The target was an acyl carrier protein from Pseudonocardiaceae.

Target sequence: MTREDLSAAVVEELAAELTLGEHQVADTDELTGLPGSGSVQLLRVAARLERRFDIEFSDQGLFEAKTVGELTALVAEGLSVRGGA

Starting antibody Fv, numbered sequentially along each chain: VH: DVQLQESGPSLVKPSQTLSLTCSVTGDSISSRSWSWIRKFPGNRLEYMGYVGDEGYTYYNPSLKSRISITRDTSKNQYYLDLNSVTTEDTATYYCANDRFDYWGQGTLVTVSA VL: DIVLTQSPATLSVTPGNSVSLSCRASQSIEDFFHWYQQKSHESPRLLIKYANRLASGIPSRFRGRGRGTRFRLSINSVETEDFGMYFCQQSYSHPVTFGGGTKLEIK

This is the structural model for those sequences.
């Protein structure tokens, strides 16, 4: 699974939760700056990503991730500690 | 344990379609992505593409419209079709899971007139 | 496509000595980088994932380092079972690409 694939999945989950088009979500966008974002919405996205990839985010990682790209990096970190590449 | 096994012809004539099967045991193919990779003479590896969840596919642009990867979840198999082959398609073909931690043993396919 | 350049092409070593293999990417791939071993008549075997994480069942004498564009694989005290081909691979962007390989052979 490539970083490109992970980014596409993160964008898809954010767009679905916030009722946005995927073109409205860029890697550099701040998570809190996305239209419709809030603590509940972002936690629901995180939970969906955990289920989709069978990973577990740390509380510190979720707190520190500020951009869409940083959330993607957090998914990659979760994958790196379980089996496979 | 997941196991993958390639099967198909070892000799294909130029301009024909190369067709291979990967049989998967120890996991269901319906919920994951499954890849084809080939190794040319001279040890060059090329990622060919995958078939994934809901039948979505990715194909390496180097293969353009010549490649098709399909699956049959009832048989727990997925397939490679490579059209219009030339001698430059001679390679060992591998199937592998999406994490590349399980590979088939590989099958040599020679394209020769 | 992201090009991975491995060096050296061939590395001759006496068992018990240590070696280092290099792989360079044509652009930053962060740590979306992996090492594989392939022995004669075998399929590729995942050794190192995400630049520095040992794959399941791989001996601790293997060690991966790097981030960005430059990566190394070290093998401390090479065993006779370690001879064969070594490939690097990036998973940063499509298409997934591999390096040209380094042959590790007995001196």
């Amino acid at each position: 699974m490539t970083r490109e694939d992970l980014s596409a999945a993160v964008v898809e989950e954010l767009a679905a939760e916030l009722t946005l088009g995927e073109h409205q979500v860029a890697d550099t966008d701040e998570l809190t700056g996305l239209p419709g974002s809030g603590s509940v919405q972002l936690l629901r996205v995180a939970a969906r990503l955990e289920r989709r990839f069978d990973i577990e985010f740390s509380d510190q990682g979720l707190f520190e991730a500020k951009t869409v790209g940083e959330l993607t990096a957090l998914v990659a970190e979760g994958l790196s500690v379980r089996g496979g590449a | 344990d997941v196991q993958l096994q390639e099967s198909g012809p070892s000799l294909v004539k130029p301009s024909q379609t190369l067709s291979l099967t990967c049989s998967v045991t120890g996991d269901s193919i319906s919920s994951r992505s499954w890849s084809w990779i080939r190794k040319f003479p001279g040890n060059r590896l090329e990622y060919m593409g995958y078939v994934g969840d809901e039948g979505y596919t990715y194909y390496n642009p180097s293969l353009k419209s010549r490649i098709s990867i399909t699956r049959d979840t009832s048989k727990n198999q997925y397939y490679l079709d490579l059209n219009s082959v030339t001698t430059e398609d001679t390679a060992t073909y591998y199937c592998a899971n999406d994490r590349f931690d399980y590979w088939g043993q590989g099958t040599l396919v020679t394209v020769s007139a | 496509d992201i090009v991975l350049t491995q060096s050296p092409a061939t590395l001759s070593v006496t068992p018990g000595n240590s070696v280092s293999l290099s792989c360079r990417a044509s652009q930053s791939i962060e740590d979306f980088f992996h090492w594989y071993q392939q022995k004669s008549h075998e399929s590729p075997r995942l050794l190192i994932k995400y630049a520095n994480r040992l794959a399941s069942g791989i001996p601790s004498r293997f060690r991966g380092r790097g981030r960005g564009t430059r990566f190394r694989l070290s093998i401390n005290s090479v065993e006779t079972e370690d001879f064969g081909m070594y490939f690097c691979q990036q998973s940063y962007s499509h298409p997934v690409t591999f390096g040209g390989g380094t042959k590790l052979e007995i001196k």

All structures and changes in binding described here were computed, not measured.

The first mutant carried L:F32->D in CDR-L1 (L: and H: mark the antibody's light and heavy chains; target residues have no prefix). It was predicted to bind the target far less readily than the starting design. The phenylalanine ring had rested against R3, L6 and A76, and with aspartate there the complex could not be modelled reliably. An acid might look like a good partner for R3, but L6 and A76 are nonpolar and probably needed the ring's broad surface. The starting design remained the current lead.

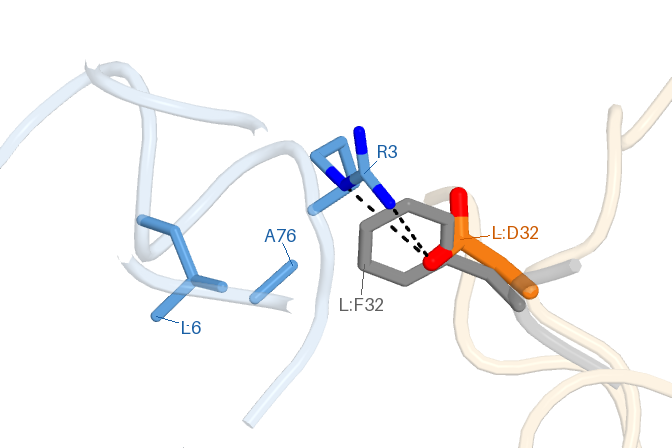
L:F32->D, with the old side chain in gray, the new one in orange and target residues R3, L6 and A76 in blue. Throughout, dashed lines are the polar contacts of just the one model drawn; the description keeps to bonds found in a majority of the models.

Consider H:D101->P in CDR-H3 together with L:F32->Y. Relative to the current lead, predicted affinity was sharply lowered. H:D101 had touched G84 and hydrogen-bonded to its backbone, but the mutant gave no dependable structure for comparison. Proline cannot make that side-chain bond and constrains the loop, while tyrosine brings a hydroxyl to a partly nonpolar patch. Either could have been responsible, and neither was kept.

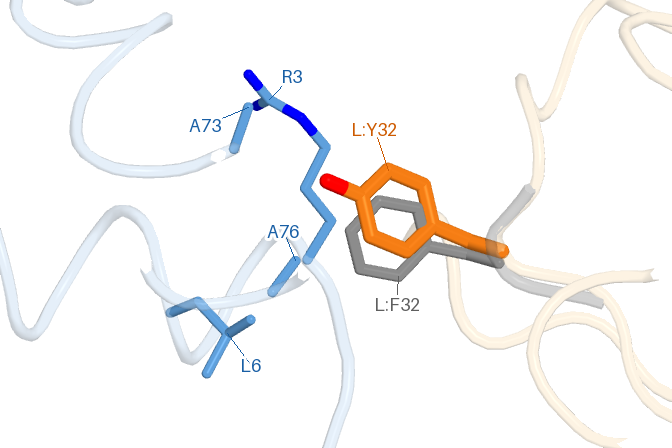
L:F32->Y laid onto the earlier design's pose, beside target residues R3, L6, A73 and A76.

Per the model, L:S91->A in CDR-L3 probably enhanced recognition of the target. Like serine, alanine sat against T2 and formed a main-chain hydrogen bond with R3. Elsewhere, L:L46 and L:K49 lost contact with A85. These contacts did not explain the gain, although removing a hydroxyl may have made the position less costly to bury. This mutant became the current lead.

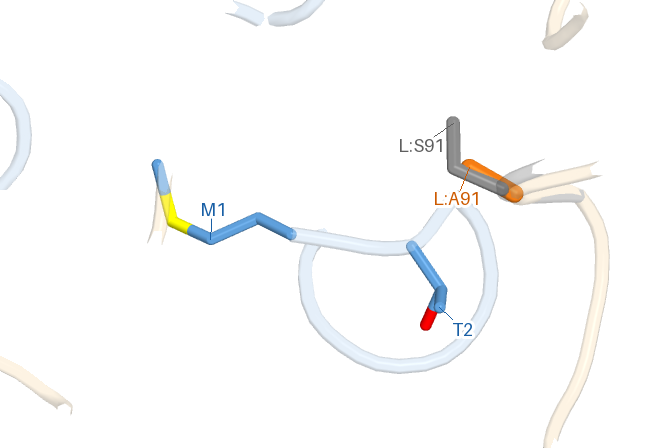
L:S91->A, with target residues M1 and T2.

With L:K49->Y in the framework and L:A91->Q, the binder was expected to engage the target far less readily. Lysine had hydrogen-bonded to the backbone of S80, R82 and G84; tyrosine kept only the bond to S80, while lying along S80, G83, G84 and A85. Glutamine retained alanine's contacts and added a bond to the backbone of M1, as H:D98 lost its own bond there. New salt bridges formed elsewhere, but H:D101 and L:Y50 lost hydrogen bonds to the target's C-terminal tail. The added contacts perhaps could not repay the lost bonds, and the pair was dropped.

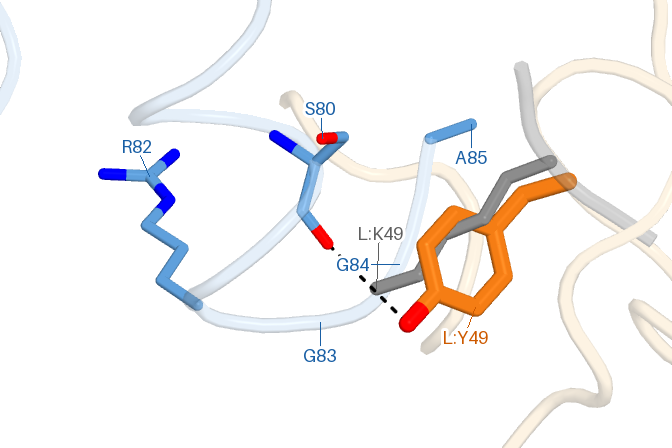
L:K49->Y, with target residues S80, R82, G83, G84 and A85.

Take L:S93->P in CDR-L3. Computed affinity fell far below that of the current lead. Serine had only grazed T2 and E4, yet the proline mutant could not be placed on the target with confidence. Its neighbors L:A91, L:Y92 and L:H94 all bonded to the target through their main chain, so proline plausibly distorted a stretch whose shape mattered. Serine stayed.

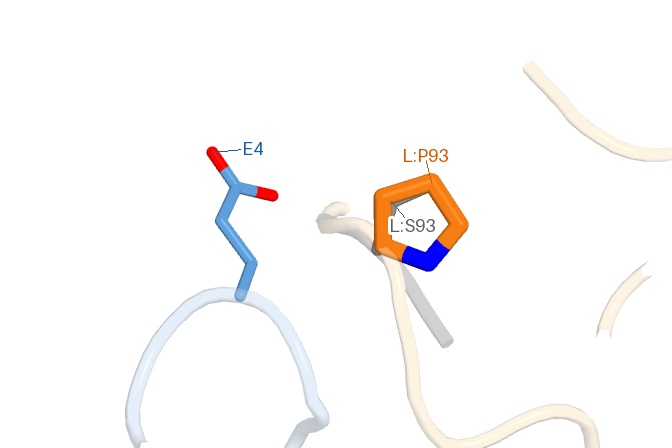
L:S93->P laid onto the earlier design's pose, beside target residue E4.

In the model, H:R99->W in CDR-H3 combined with L:H94->E in CDR-L3 probably impaired recognition severely. The arginine had lain against M1, G84 and A85 and bonded to the backbone of F53. The histidine had hydrogen-bonded to T2 and D5 and touched E4. No trustworthy arrangement emerged for the mutant. Glutamate beside the acidic E4 and D5 would invite repulsion, and tryptophan may have been too bulky, but their effects were not separated. Both were discarded.

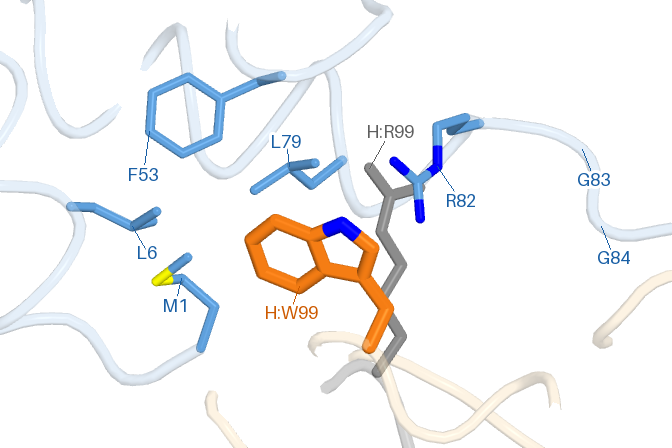
H:R99->W, with target residues including M1, F53, L79 and R82.

Given H:D101->A alone, the binder was predicted to bind less readily. Alanine made no lasting contact, giving up the aspartate's hydrogen bond to G84. H:Y102 reached A85, but H:R99 lost its main-chain bond to that residue, and L:H34 and L:L46 lost contacts with the tail. The aspartate seemed to help hold the target's C-terminus in this design, and it was retained.

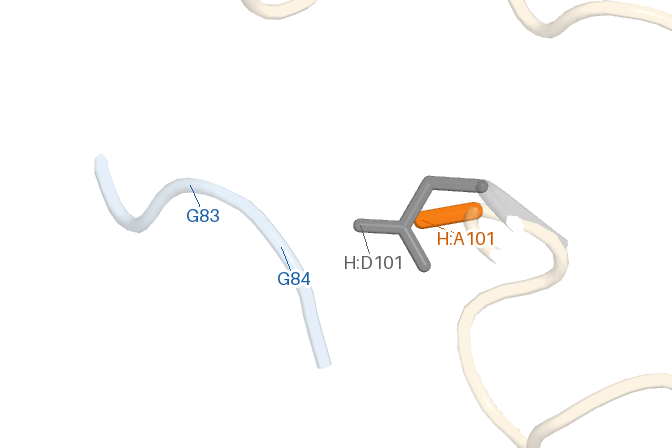
H:D101->A, with target residues G83 and G84.

Consider L:Y50->D in CDR-L2 with L:Y92->E in CDR-L3. Against the current lead, modelled affinity was greatly lowered. L:Y50 had covered S80 and A85 and bonded to the backbone of A85, whereas aspartate offered only a hydrogen bond to S80. L:E92 preserved the main-chain bonds with R3 and E4 but lost the ring's packing against R3. H:R99 also loosened its hold on the tail. Aromatic surface apparently served better than negative charge at one or both sites, so the current lead stood.

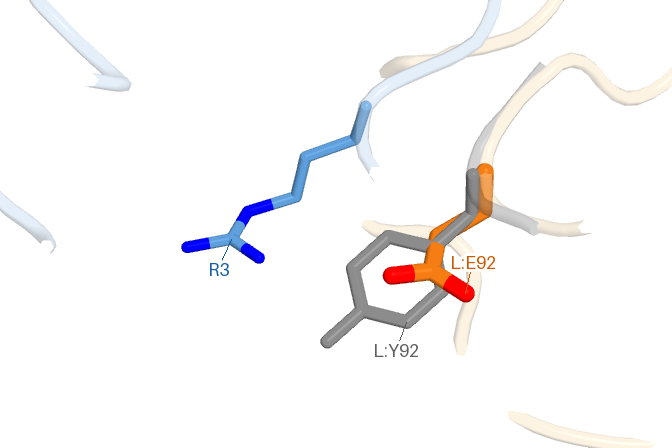
L:Y92->E, with target residue R3.

Per the model, H:D98->K in CDR-H3 plus L:Y50->F probably weakened recognition a great deal. H:D98 had shared a main-chain hydrogen bond with M1, and the mutant yielded no reliable complex. Lysine reversed a charge near the target's N-terminus and R82, which could be repulsive. Phenylalanine kept the ring at L:50 but removed its hydrogen-bonding hydroxyl. The loss could not be assigned to either, and neither was carried forward.

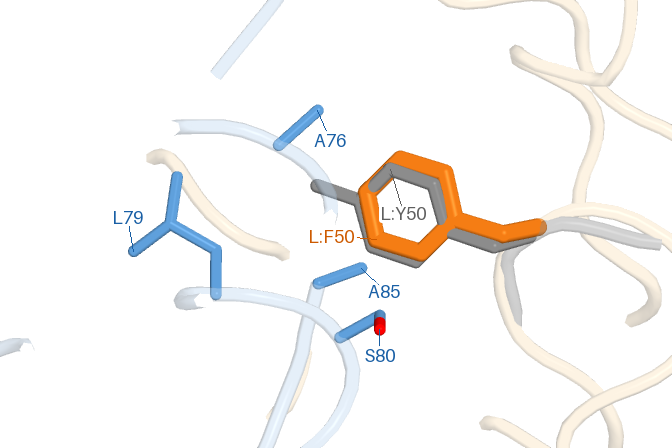
L:Y50->F laid onto the earlier design's pose, beside target residues A76, L79, S80 and A85.

Carrying L:R53->K in CDR-L2, the binder was expected to bind about as before. Arginine had pressed against S80 and hydrogen-bonded to it, while lysine merely brushed it. That bond seemed to contribute little, at least while a long, positive side chain remained. The current lead kept arginine.

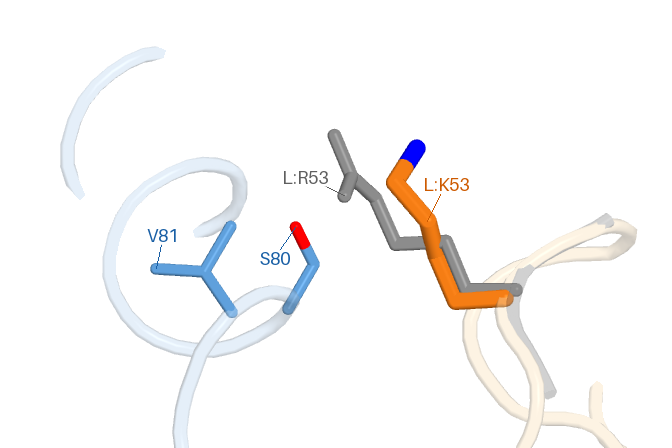
L:R53->K, with target residues S80 and V81.

Now take L:Y92->W with L:H94->N. Relative to the current lead, predicted affinity was raised. Tryptophan maintained the main-chain bonds with R3 and E4 and set a larger ring against R3. Asparagine still touched T2 and bonded to E4 and D5, though it made fewer contacts than histidine. The salt bridge from L:E30 to R3 disappeared, as did the packing of L:A91 against T2. The gain may therefore have reflected a better fit rather than more contacts. Both replacements entered the current lead.

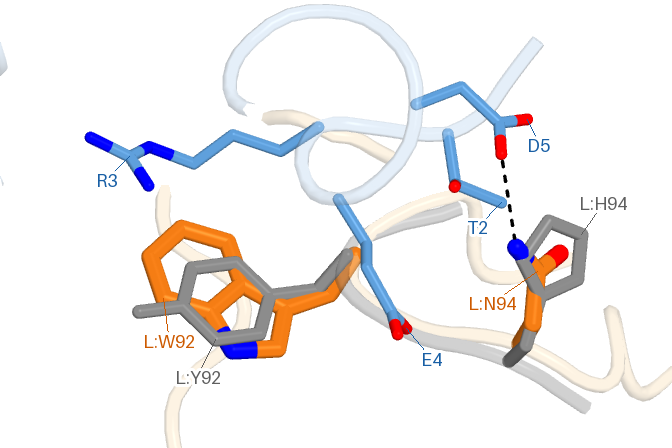
L:H94->N and L:Y92->W, with target residues T2, R3, E4 and D5.

According to the model, the reversal L:N94->H probably impaired recognition. Histidine made the same hydrogen bonds to E4 and D5 and added packing against both, so lost contacts were not the explanation. The smaller amide perhaps fitted this polar spot with less strain. This mutant isolated a preference for asparagine alongside L:W92, without establishing what tryptophan contributed. L:N94 stayed.

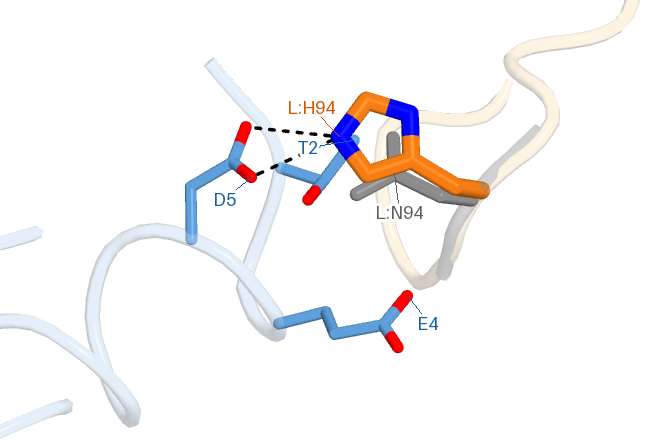
L:N94->H, with target residues T2, E4 and D5.

With H:D53->H in CDR-H2 and H:R99->N, the binder was predicted to bind more readily. H:D53 had lacked a stable partner, whereas histidine settled against R52. Asparagine gave up the arginine's bond to the backbone of F53 and only skimmed M1, L79 and R82, but it removed a positive charge from beside R82. H:D98 gained a salt bridge with R82, although H:R32 also came near that like charge. Better charge pairing and the new packing were both plausible causes, and the pair joined the current lead together.

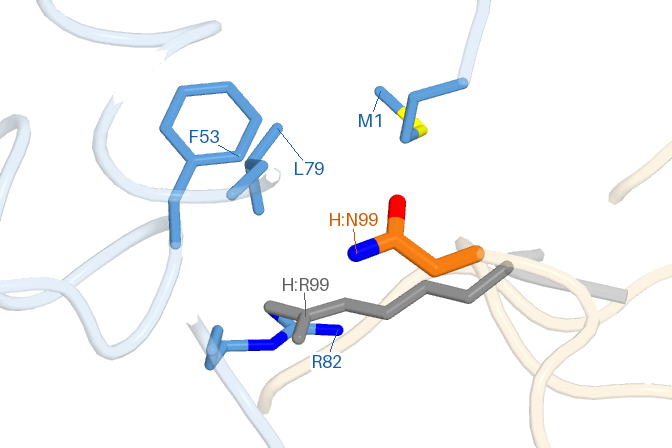
H:R99->N, with target residues M1, F53, L79 and R82.

Consider H:S33->L in CDR-H1. Computed affinity was neither clearly raised nor lowered. Serine had scarcely reached M1, and leucine packed against it. A nonpolar contact with methionine is chemically reasonable, but one at a mobile chain end may be worth little. The replacement was not adopted.

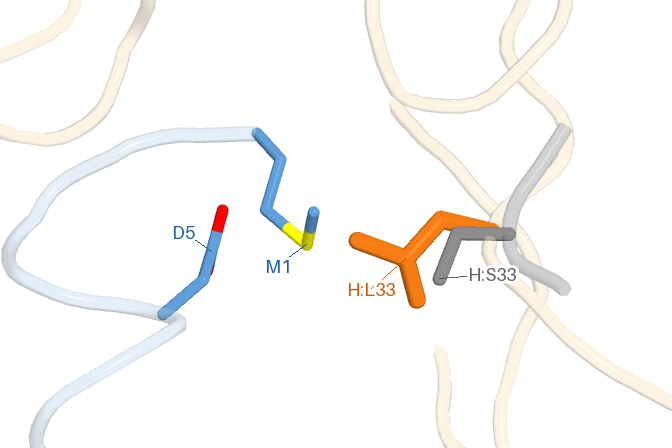
H:S33->L, with target residues M1 and D5.

Per the model, H:I29->V in CDR-H1 probably left recognition intact. Neither residue made steady contact with the target, and the loop presumably tolerated a slightly smaller branched side chain. The current lead was unchanged.

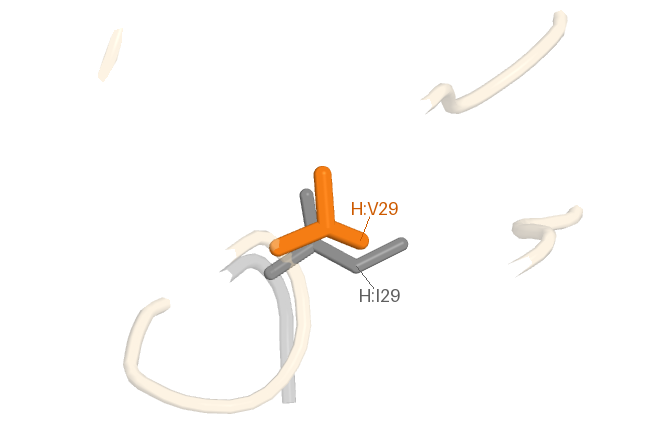
H:I29->V, with no target residue close enough to be drawn.

The best design overall combined H:D53->H, H:R99->N, L:S91->A, L:Y92->W and L:H94->N, and its predicted binding was far better than that of the starting design.

Final sequence: VH: DVQLQESGPSLVKPSQTLSLTCSVTGDSISSRSWSWIRKFPGNRLEYMGYVGHEGYTYYNPSLKSRISITRDTSKNQYYLDLNSVTTEDTATYYCANDNFDYWGQGTLVTVSA VL: DIVLTQSPATLSVTPGNSVSLSCRASQSIEDFFHWYQQKSHESPRLLIKYANRLASGIPSRFRGRGRGTRFRLSINSVETEDFGMYFCQQAWSNPVTFGGGTKLEIK

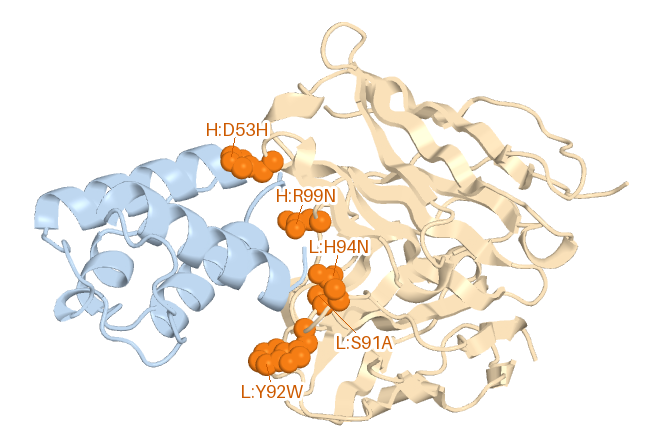
The final complex, with the target in pale blue, the binder in pale orange and side chains that differ from the start as orange spheres.

The predictions favored a binder that held the target's N-terminal stretch, T2 to D5, largely through the main chain of CDR-L3. That worked best with a small alanine at L:91, an aromatic ring at L:92 and a neutral asparagine at L:94. The rings of L:F32, against R3 and A76, and L:Y50, against L79 and S80, supplied packing, while L:K49 bonded to the backbone of S80 and R82. On the heavy chain, the favored arrangement paired the acidic H:D98 with R82 and the basic H:R32 with D54, set H:Y50 against D5, and combined histidine at H:53 with an uncharged asparagine at H:99.

The predictions argued against an acid at L:32, proline at L:93 and alanine in place of H:D101. Acids at L:50, L:92 or L:94, lysine at H:98, and bulkier residues at L:49, L:91 or H:99 also looked risky, though each was tested only as part of a pair. Extra contacts alone were a poor guide to predicted affinity.